The target was a DUF3368 domain-containing protein from an unclassified Haloarcula.

Target sequence: MRNNELVVSDTSPLLNLALIDQLSLLKSQFSGITVPRQVWDELTDGEAGVDALRSLHDDEFLTITEVEQSHLFTEIFHELDLGETAAICHAIEHGADLILLDEKDGRQVARRHNLSERVSSGYCSAEPMLETLS

Starting minibinder sequence: ESRSERIAKIFEQIAEKLAEKLGVKEVQTHEAKSAEEAFELADEIEEELGGDVYFSMYALWKDDEGELKIANAVLETKDDDIVIVIPVV

This is the structural model for those sequences.
């Protein structure tokens, strides 16, 4: 099947899999993953798993993307760190089919989902989803 | 089928491969109706098992209706040997 699915990942899921030598599991389940430059820089700043991560990039399974500091980026950056912000912003702006996060990041994204929706659609028009979640 | 069903199956397959590769004896699948419920259920299961979390991974996506969905895989301590998957359906 063609590879139309956009899967975006933050640092922790990839680093965790690299540290237990299970990055190959991603290849078995996805045809590719995308990380922002900021996430890539965090992943390759460490020692463990770097060779495996570079191999995913050399094999064109892992794609590095540039993320602009849009209004949405600025809104999310108030709450999250740089890598998390870049990954979530990219996923929202490009309609990602899936975003991979760790537990703490996942909880933050769940709470901020409707904040990102409000910013993207203007100031007030997204309130119904926040009411549902509250 | 639906995106949620496909992603849940993918995470179950990831969990099964993790269990096989790491020698984990059991994969459990639970369901949640929201991301917040999934986090609460994961916390309850971890507390009941009493193990250390070695690994966790969350996938989040929007379904066709724009609702936030989540799936997770959690590997507990060696003594508990359980991988938990909690798709939001």

All structures and binding changes described here were predicted by computation, not observed in experiments.

## Mutant 1: E67Q

E67Q ranked about level with the parent, the best design so far, and was not kept. Neither Glu67 nor Gln67, on the binder's third strand, made lasting contact with the target. The pose shifted and some contacts rearranged, without a net predicted benefit.

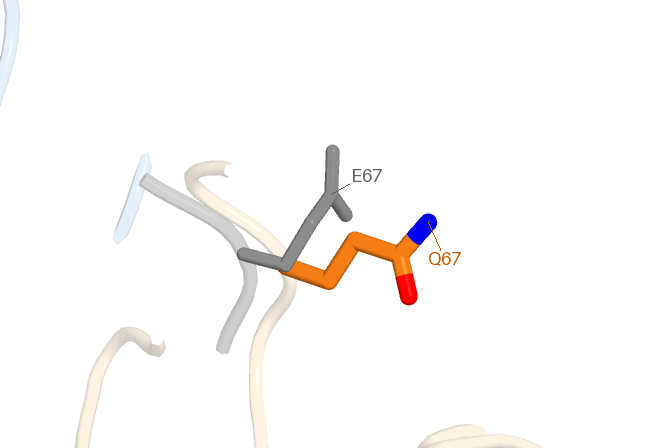
E67Q with the old binder overlaid on the new pose, the old side chain in gray and the new in orange; no target residue (blue in the close-ups) lies near enough to appear. Dashes in these pictures mark polar contacts in a single prediction; the discussion ignores those that don't recur across predictions.

## Mutant 2: L22E and M57R

Together, L22E and M57R were predicted to bind far worse. Leu22, in the binder's first helix, had no stable target contact, whereas Met57, on the second strand, had rested against target Pro13 and Leu17. The mutant could not be placed reliably. A charged arginine on that nonpolar patch was a plausible cause, although Glu22 may also have disturbed the binder's fold.

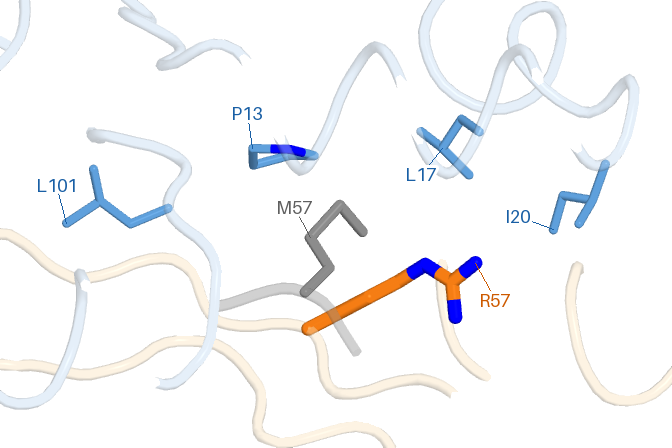
M57R overlaid on the parent's pose, with target Pro13, Leu17, Ile20 and Leu101.

## Mutant 3: K21E and S56T

The swaps K21E and S56T were predicted to be tolerated but brought no gain. Position 21, in the first helix, had no persistent partner with either charge. On the second strand, Thr56 grazed target Asn16 and Glu103 as serine had, and also brushed Asp102. The parent was retained.

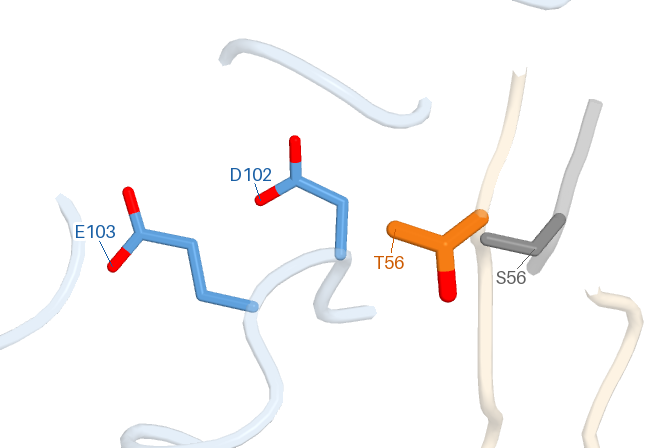
S56T beside target Asp102 and Glu103.

## Mutant 4: I10N and L60T

Combining I10N with L60T was computed to be unfavorable. Ile10, in the first helix, had lain against target Gln29 and Phe30. Leu60, on the second strand, had formed a backbone hydrogen bond with target Ile99 and packed against Ile99 and Val109. No dependable pose emerged. Both swaps made a hydrophobic contact residue more polar, so either could have been responsible.

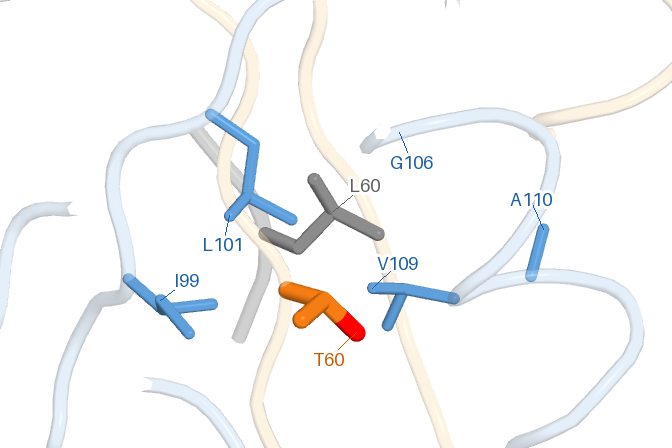
L60T overlaid on the parent's pose, among target Ile99, Leu101, Gly106, Val109 and Ala110.

## Mutant 5: I10L

I10L was expected to enhance affinity greatly, and this mutant became the parent. Leu10 kept the contacts with target Gln29 and Phe30 and added Leu25, while binder Ile7 gained Phe30. Leucine is as large as isoleucine but branches farther from the backbone and suits helices better, which probably let the first helix settle more closely against this largely nonpolar surface.

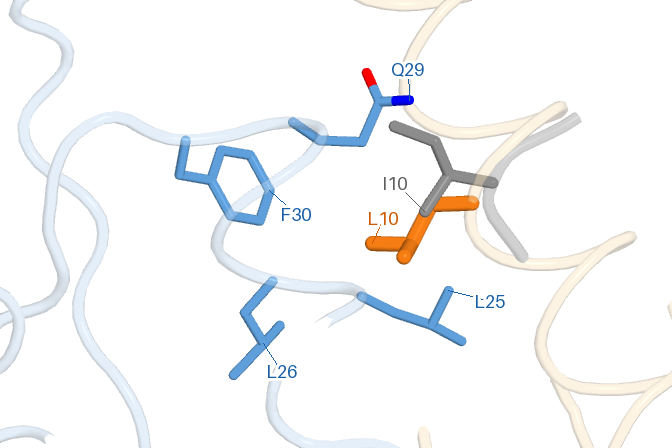
I10L with the old binder overlaid on the new pose, near target Leu25, Leu26, Gln29 and Phe30.

## Mutant 6: I7V and F39V

The mutant carrying I7V and F39V ranked lower than the parent. Ile7 had packed against target Phe30 and Leu98, but the shorter valine only skimmed Leu98. In the second helix, Val39 still met target Arg107 and Arg111, as Phe39 had. Less buried nonpolar surface at either position could explain the result, though the loss was more evident at position 7.

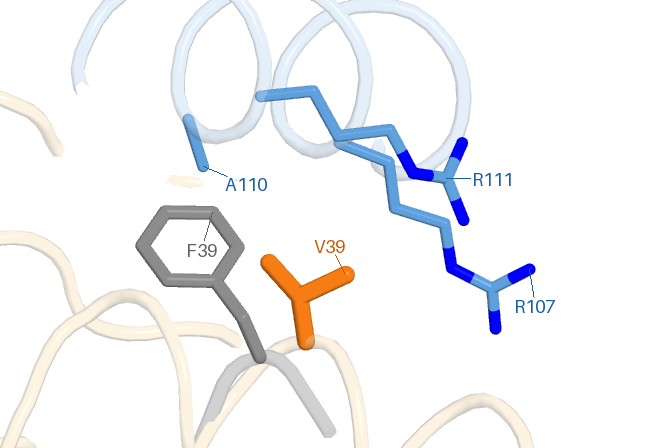
F39V with target Arg107, Ala110 and Arg111.

## Mutant 7: R3K and K17F

R3K with K17F was predicted to bind worse. In the first helix, Arg3 had formed salt bridges with target Glu5 and Asp97, and lysine, with its more compact charged group, kept only the latter. Phe17 added target Ile20 to the Gln22 contact made by Lys17, but binder Lys21 lost its salt bridge to target Asp21. The lost charge pairs may have outweighed the added packing.

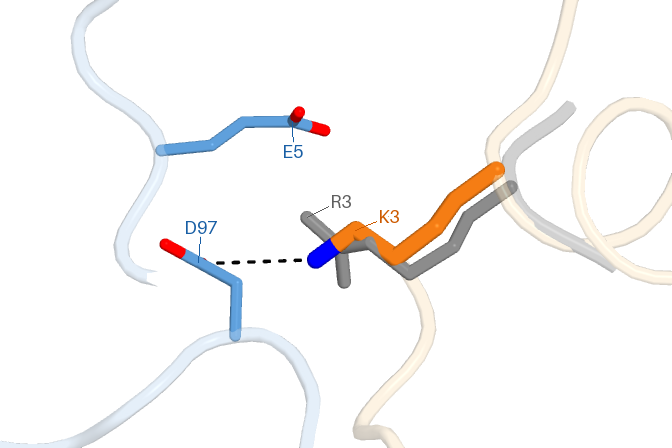
R3K with target Glu5 and Asp97.

## Mutant 8: A42G and L60I

A42G and L60I left predicted binding essentially unchanged and were not adopted. Glycine removed the faint contact between Ala42, in the second helix, and target Arg107. Ile60 preserved the backbone hydrogen bond to target Ile99 and packed against Arg107. Isoleucine is hydrophobic and well suited to strands, which may explain why it was accommodated.

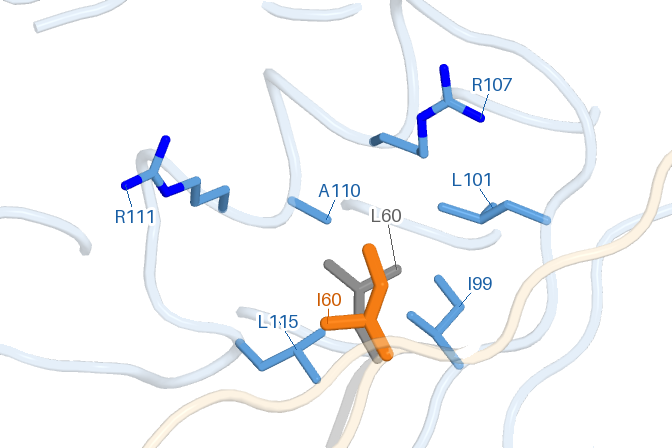
L60I among target Ile99, Leu101, Arg107, Ala110, Arg111 and Leu115.

## Mutant 9: F39Q and Y58W

The pair F39Q and Y58W was expected to reduce affinity. Gln39 only brushed target Lys104 and Arg107, where phenylalanine had packed against Arg107 and Arg111. On the second strand, Trp58 kept the backbone hydrogen bond to target Leu101 but lost tyrosine's packing with Glu103 and its hydrogen bonds to the backbone of Glu103 and Arg107. Binder Asp43 also lost its salt bridge to target Arg107. Despite new contacts elsewhere, the hold on this target helix appeared looser, and neither swap could be blamed alone.

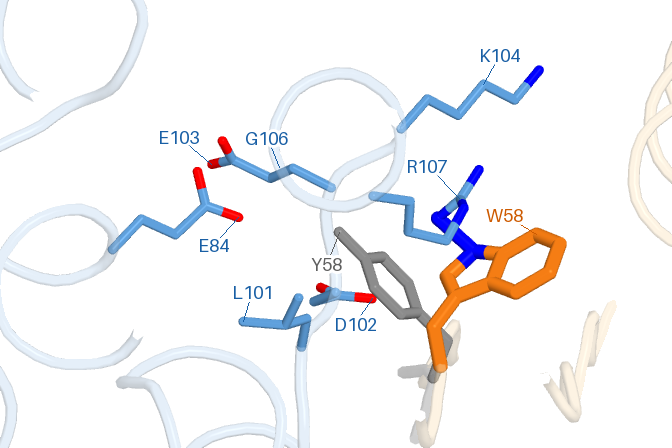
Y58W near target Leu101, Asp102, Glu103 and Arg107.

## Mutant 10: Y58E

Y58E ranked about the same as the parent, which stayed in place. Glu58 retained the backbone bond to target Leu101 and contact with Glu103 but gave up tyrosine's other interactions, while binder Gln13 gained a hydrogen bond to target Ser28. Tyrosine's many contacts therefore seemed to contribute little net benefit.

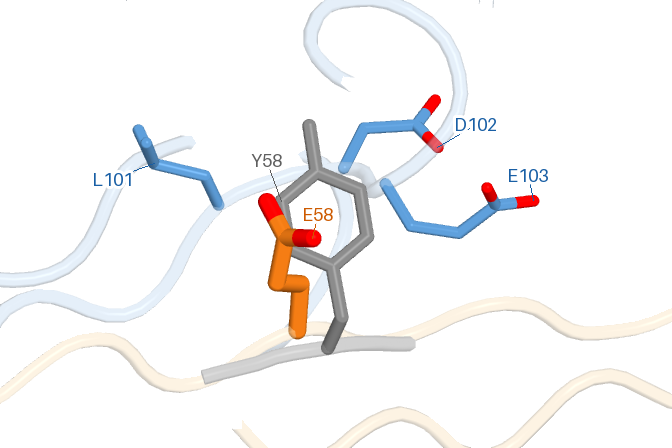
Y58E with the old binder overlaid on the new pose, beside target Leu101, Asp102 and Glu103.

## Mutant 11: I14W and F39W

Introducing I14W and F39W was predicted to be severely damaging. Trp14, in the first helix, met target Leu17 just as isoleucine had, and Trp39 added target Ala110 to the contacts with Arg107 and Arg111. The contacts did not explain the drop, although one or both bulky rings may have been hard to accommodate.

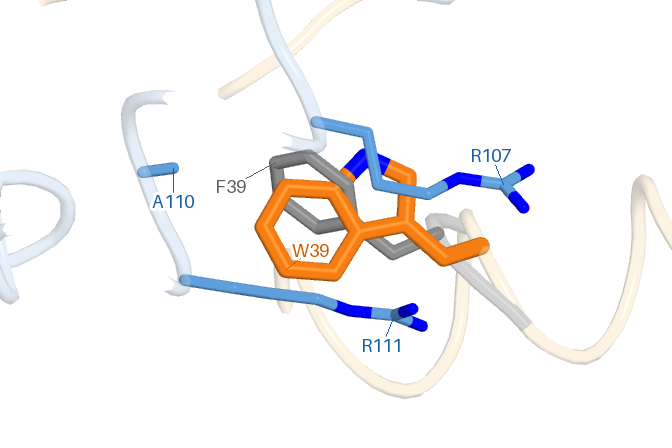
F39W against target Arg107, Ala110 and Arg111.

## Mutant 12: K9S

K9S was computed to be unfavorable. Neither residue at this first-helix position engaged the target steadily, so the effect was presumably indirect. Serine supports helices less well than lysine, and binder Arg6 now lay near the like charge of target Arg2, but the cause remained uncertain.

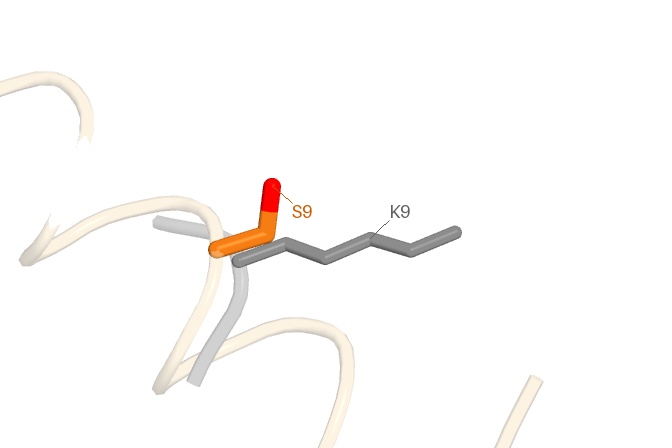
K9S, with no target residue near enough to be drawn.

## Mutant 13: R3Y and K62E

With R3Y and K62E, the design ranked far lower. Tyr3 lost both of arginine's salt bridges and scarcely reached target Glu5 and Asp97. On the second strand, Lys62 had lightly touched target Asp97, Asn114 and Ser116, whereas Glu62 packed and hydrogen-bonded with His113 in a shifted pose. Both swaps removed positive charge near target Asp97, which probably weakened the predicted attraction.

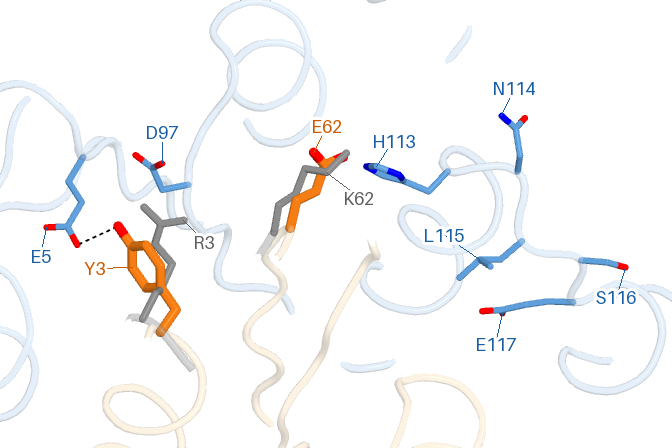
R3Y and K62E with target Glu5, Asp97 and His113 through Glu117.

## Mutant 14: V27I and Y58M

V27I together with Y58M was predicted to bind better, and both were carried forward. Position 27, on the first strand, stayed clear of the target. Met58 kept the backbone bond to target Leu101 and packed against Glu103 and Gly106. Binder Phe39 also gained target Ala110, and binder Gln13 bonded to target Ser28. Flexible methionine may have fitted this site better than a rigid ring, though Ile27 could have helped within the binder.

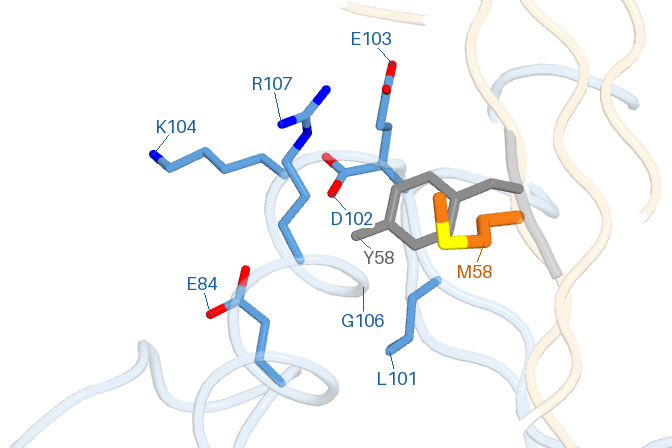
Y58M near target Leu101, Glu103, Gly106 and Arg107.

## Mutant 15: I14A

I14A was expected to reduce affinity. Ile14 had packed against target Leu17, whereas alanine made only glancing contact with Leu17, Ile20 and Leu25. Binder Leu10 and Gln13 also lost their contacts with target Gln29 and Ser28, respectively. A methyl group was apparently too small to fill this hydrophobic patch.

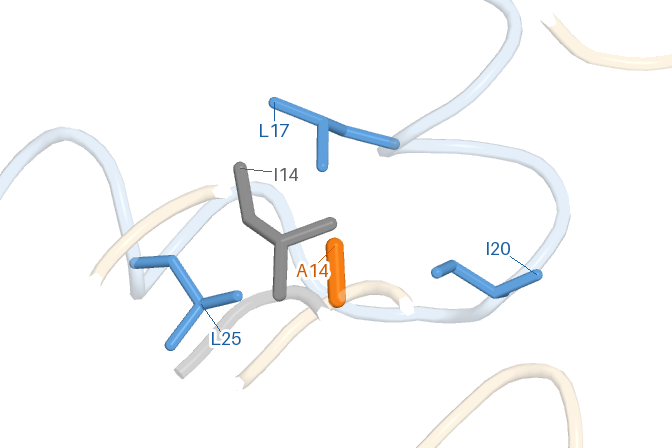
I14A facing target Leu17, Ile20 and Leu25.

## Mutant 16: K25E and A42Y

The combination of K25E and A42Y was predicted to be advantageous and became the parent. Loop position 25 had no lasting target contact before or after. Ala42 had been almost out of reach of target Glu103 and Arg107, while the longer Tyr42 packed against Glu103. That added surface offered a likely explanation, but an effect of the charge reversal could not be excluded.

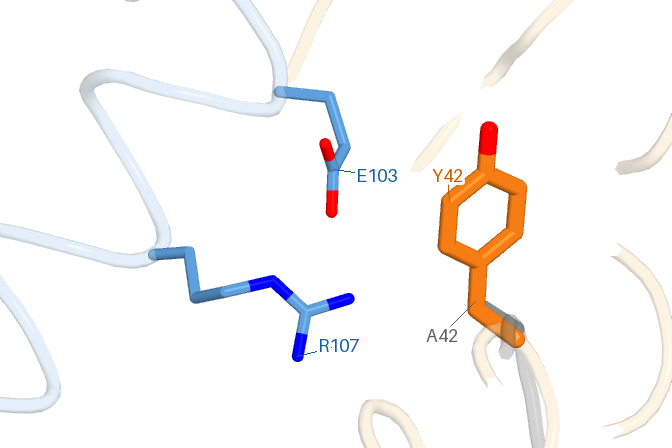
A42Y with target Glu103 and Arg107.

## Mutant 17: M58E

M58E ranked lower than the parent and was discarded. Glu58 kept the backbone bond to target Leu101 and contact with Glu103 but lost Gly106. New hydrogen bonds from binder Tyr42 to target Glu103 and binder Ser56 to target Asp102 did not compensate. Methionine probably benefited from nonpolar packing without bringing a negative charge near those acidic residues. Since glutamate had earlier matched tyrosine, this also suggested that Met58 contributed to the gain in mutant 14.

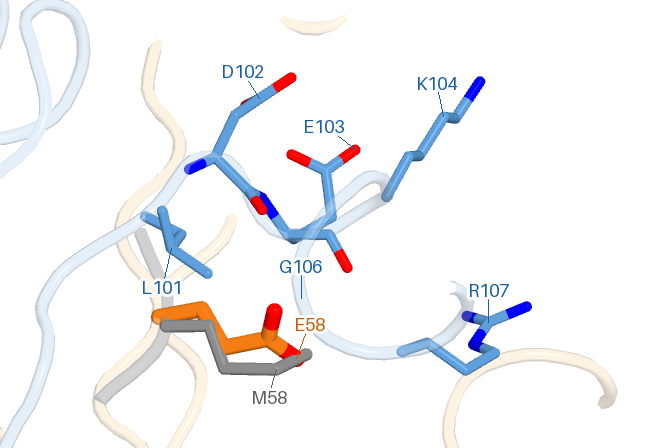
M58E near target Leu101, Asp102, Glu103 and Gly106.

## The final design and the target's preferences

The best design was mutant 16, which carried I10L, K25E, V27I, A42Y and Y58M. It ranked far higher than the starting design, with a confidently predicted interface.

Final sequence: ESRSERIAKLFEQIAEKLAEKLGVEEIQTHEAKSAEEAFELYDEIEEELGGDVYFSMMALWKDDEGELKIANAVLETKDDDIVIVIPVV

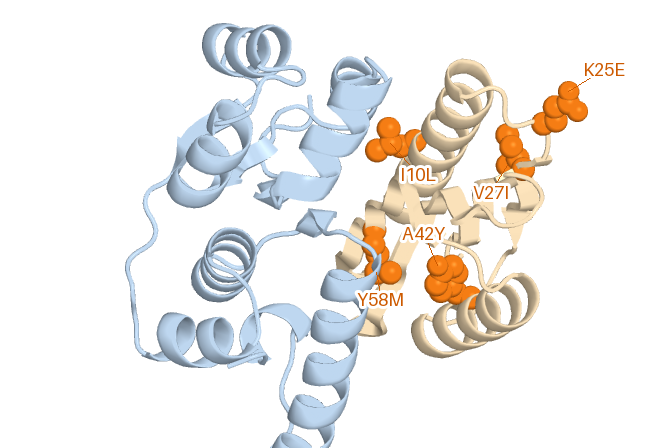
The final complex, with the target in pale blue, the binder in pale orange and the side chains changed from the start as orange spheres.

The predictions favored a binder strand paired with the target's own, through backbone bonds from positions 58 and 60 to target Leu101 and Ile99, with nonpolar side chains along it. These were methionine at 57 against target Pro13 and Leu17, methionine at 58 against Gly106, and leucine or isoleucine at 60. On the first helix they favored medium-sized aliphatic residues at 7, 10 and 14, covering target Leu98, Phe30, Leu25 and Leu17, with Leu10 giving the clearest single gain. Arg3, bridging target Glu5 and Asp97, and Phe39, against target Arg107 and Ala110, were worth retaining, and Tyr42 appeared useful beside target Glu103, though all three were tested only in paired swaps.

The predictions disfavored alanine at 14, serine at 9 and glutamate in place of Met58. With less certainty, because the swaps came in pairs, they also argued against polar or charged residues at 10, 57 and 60, a shorter side chain at 7, tryptophan at 14, 39 or 58, and the loss of positive charge near target Asp97.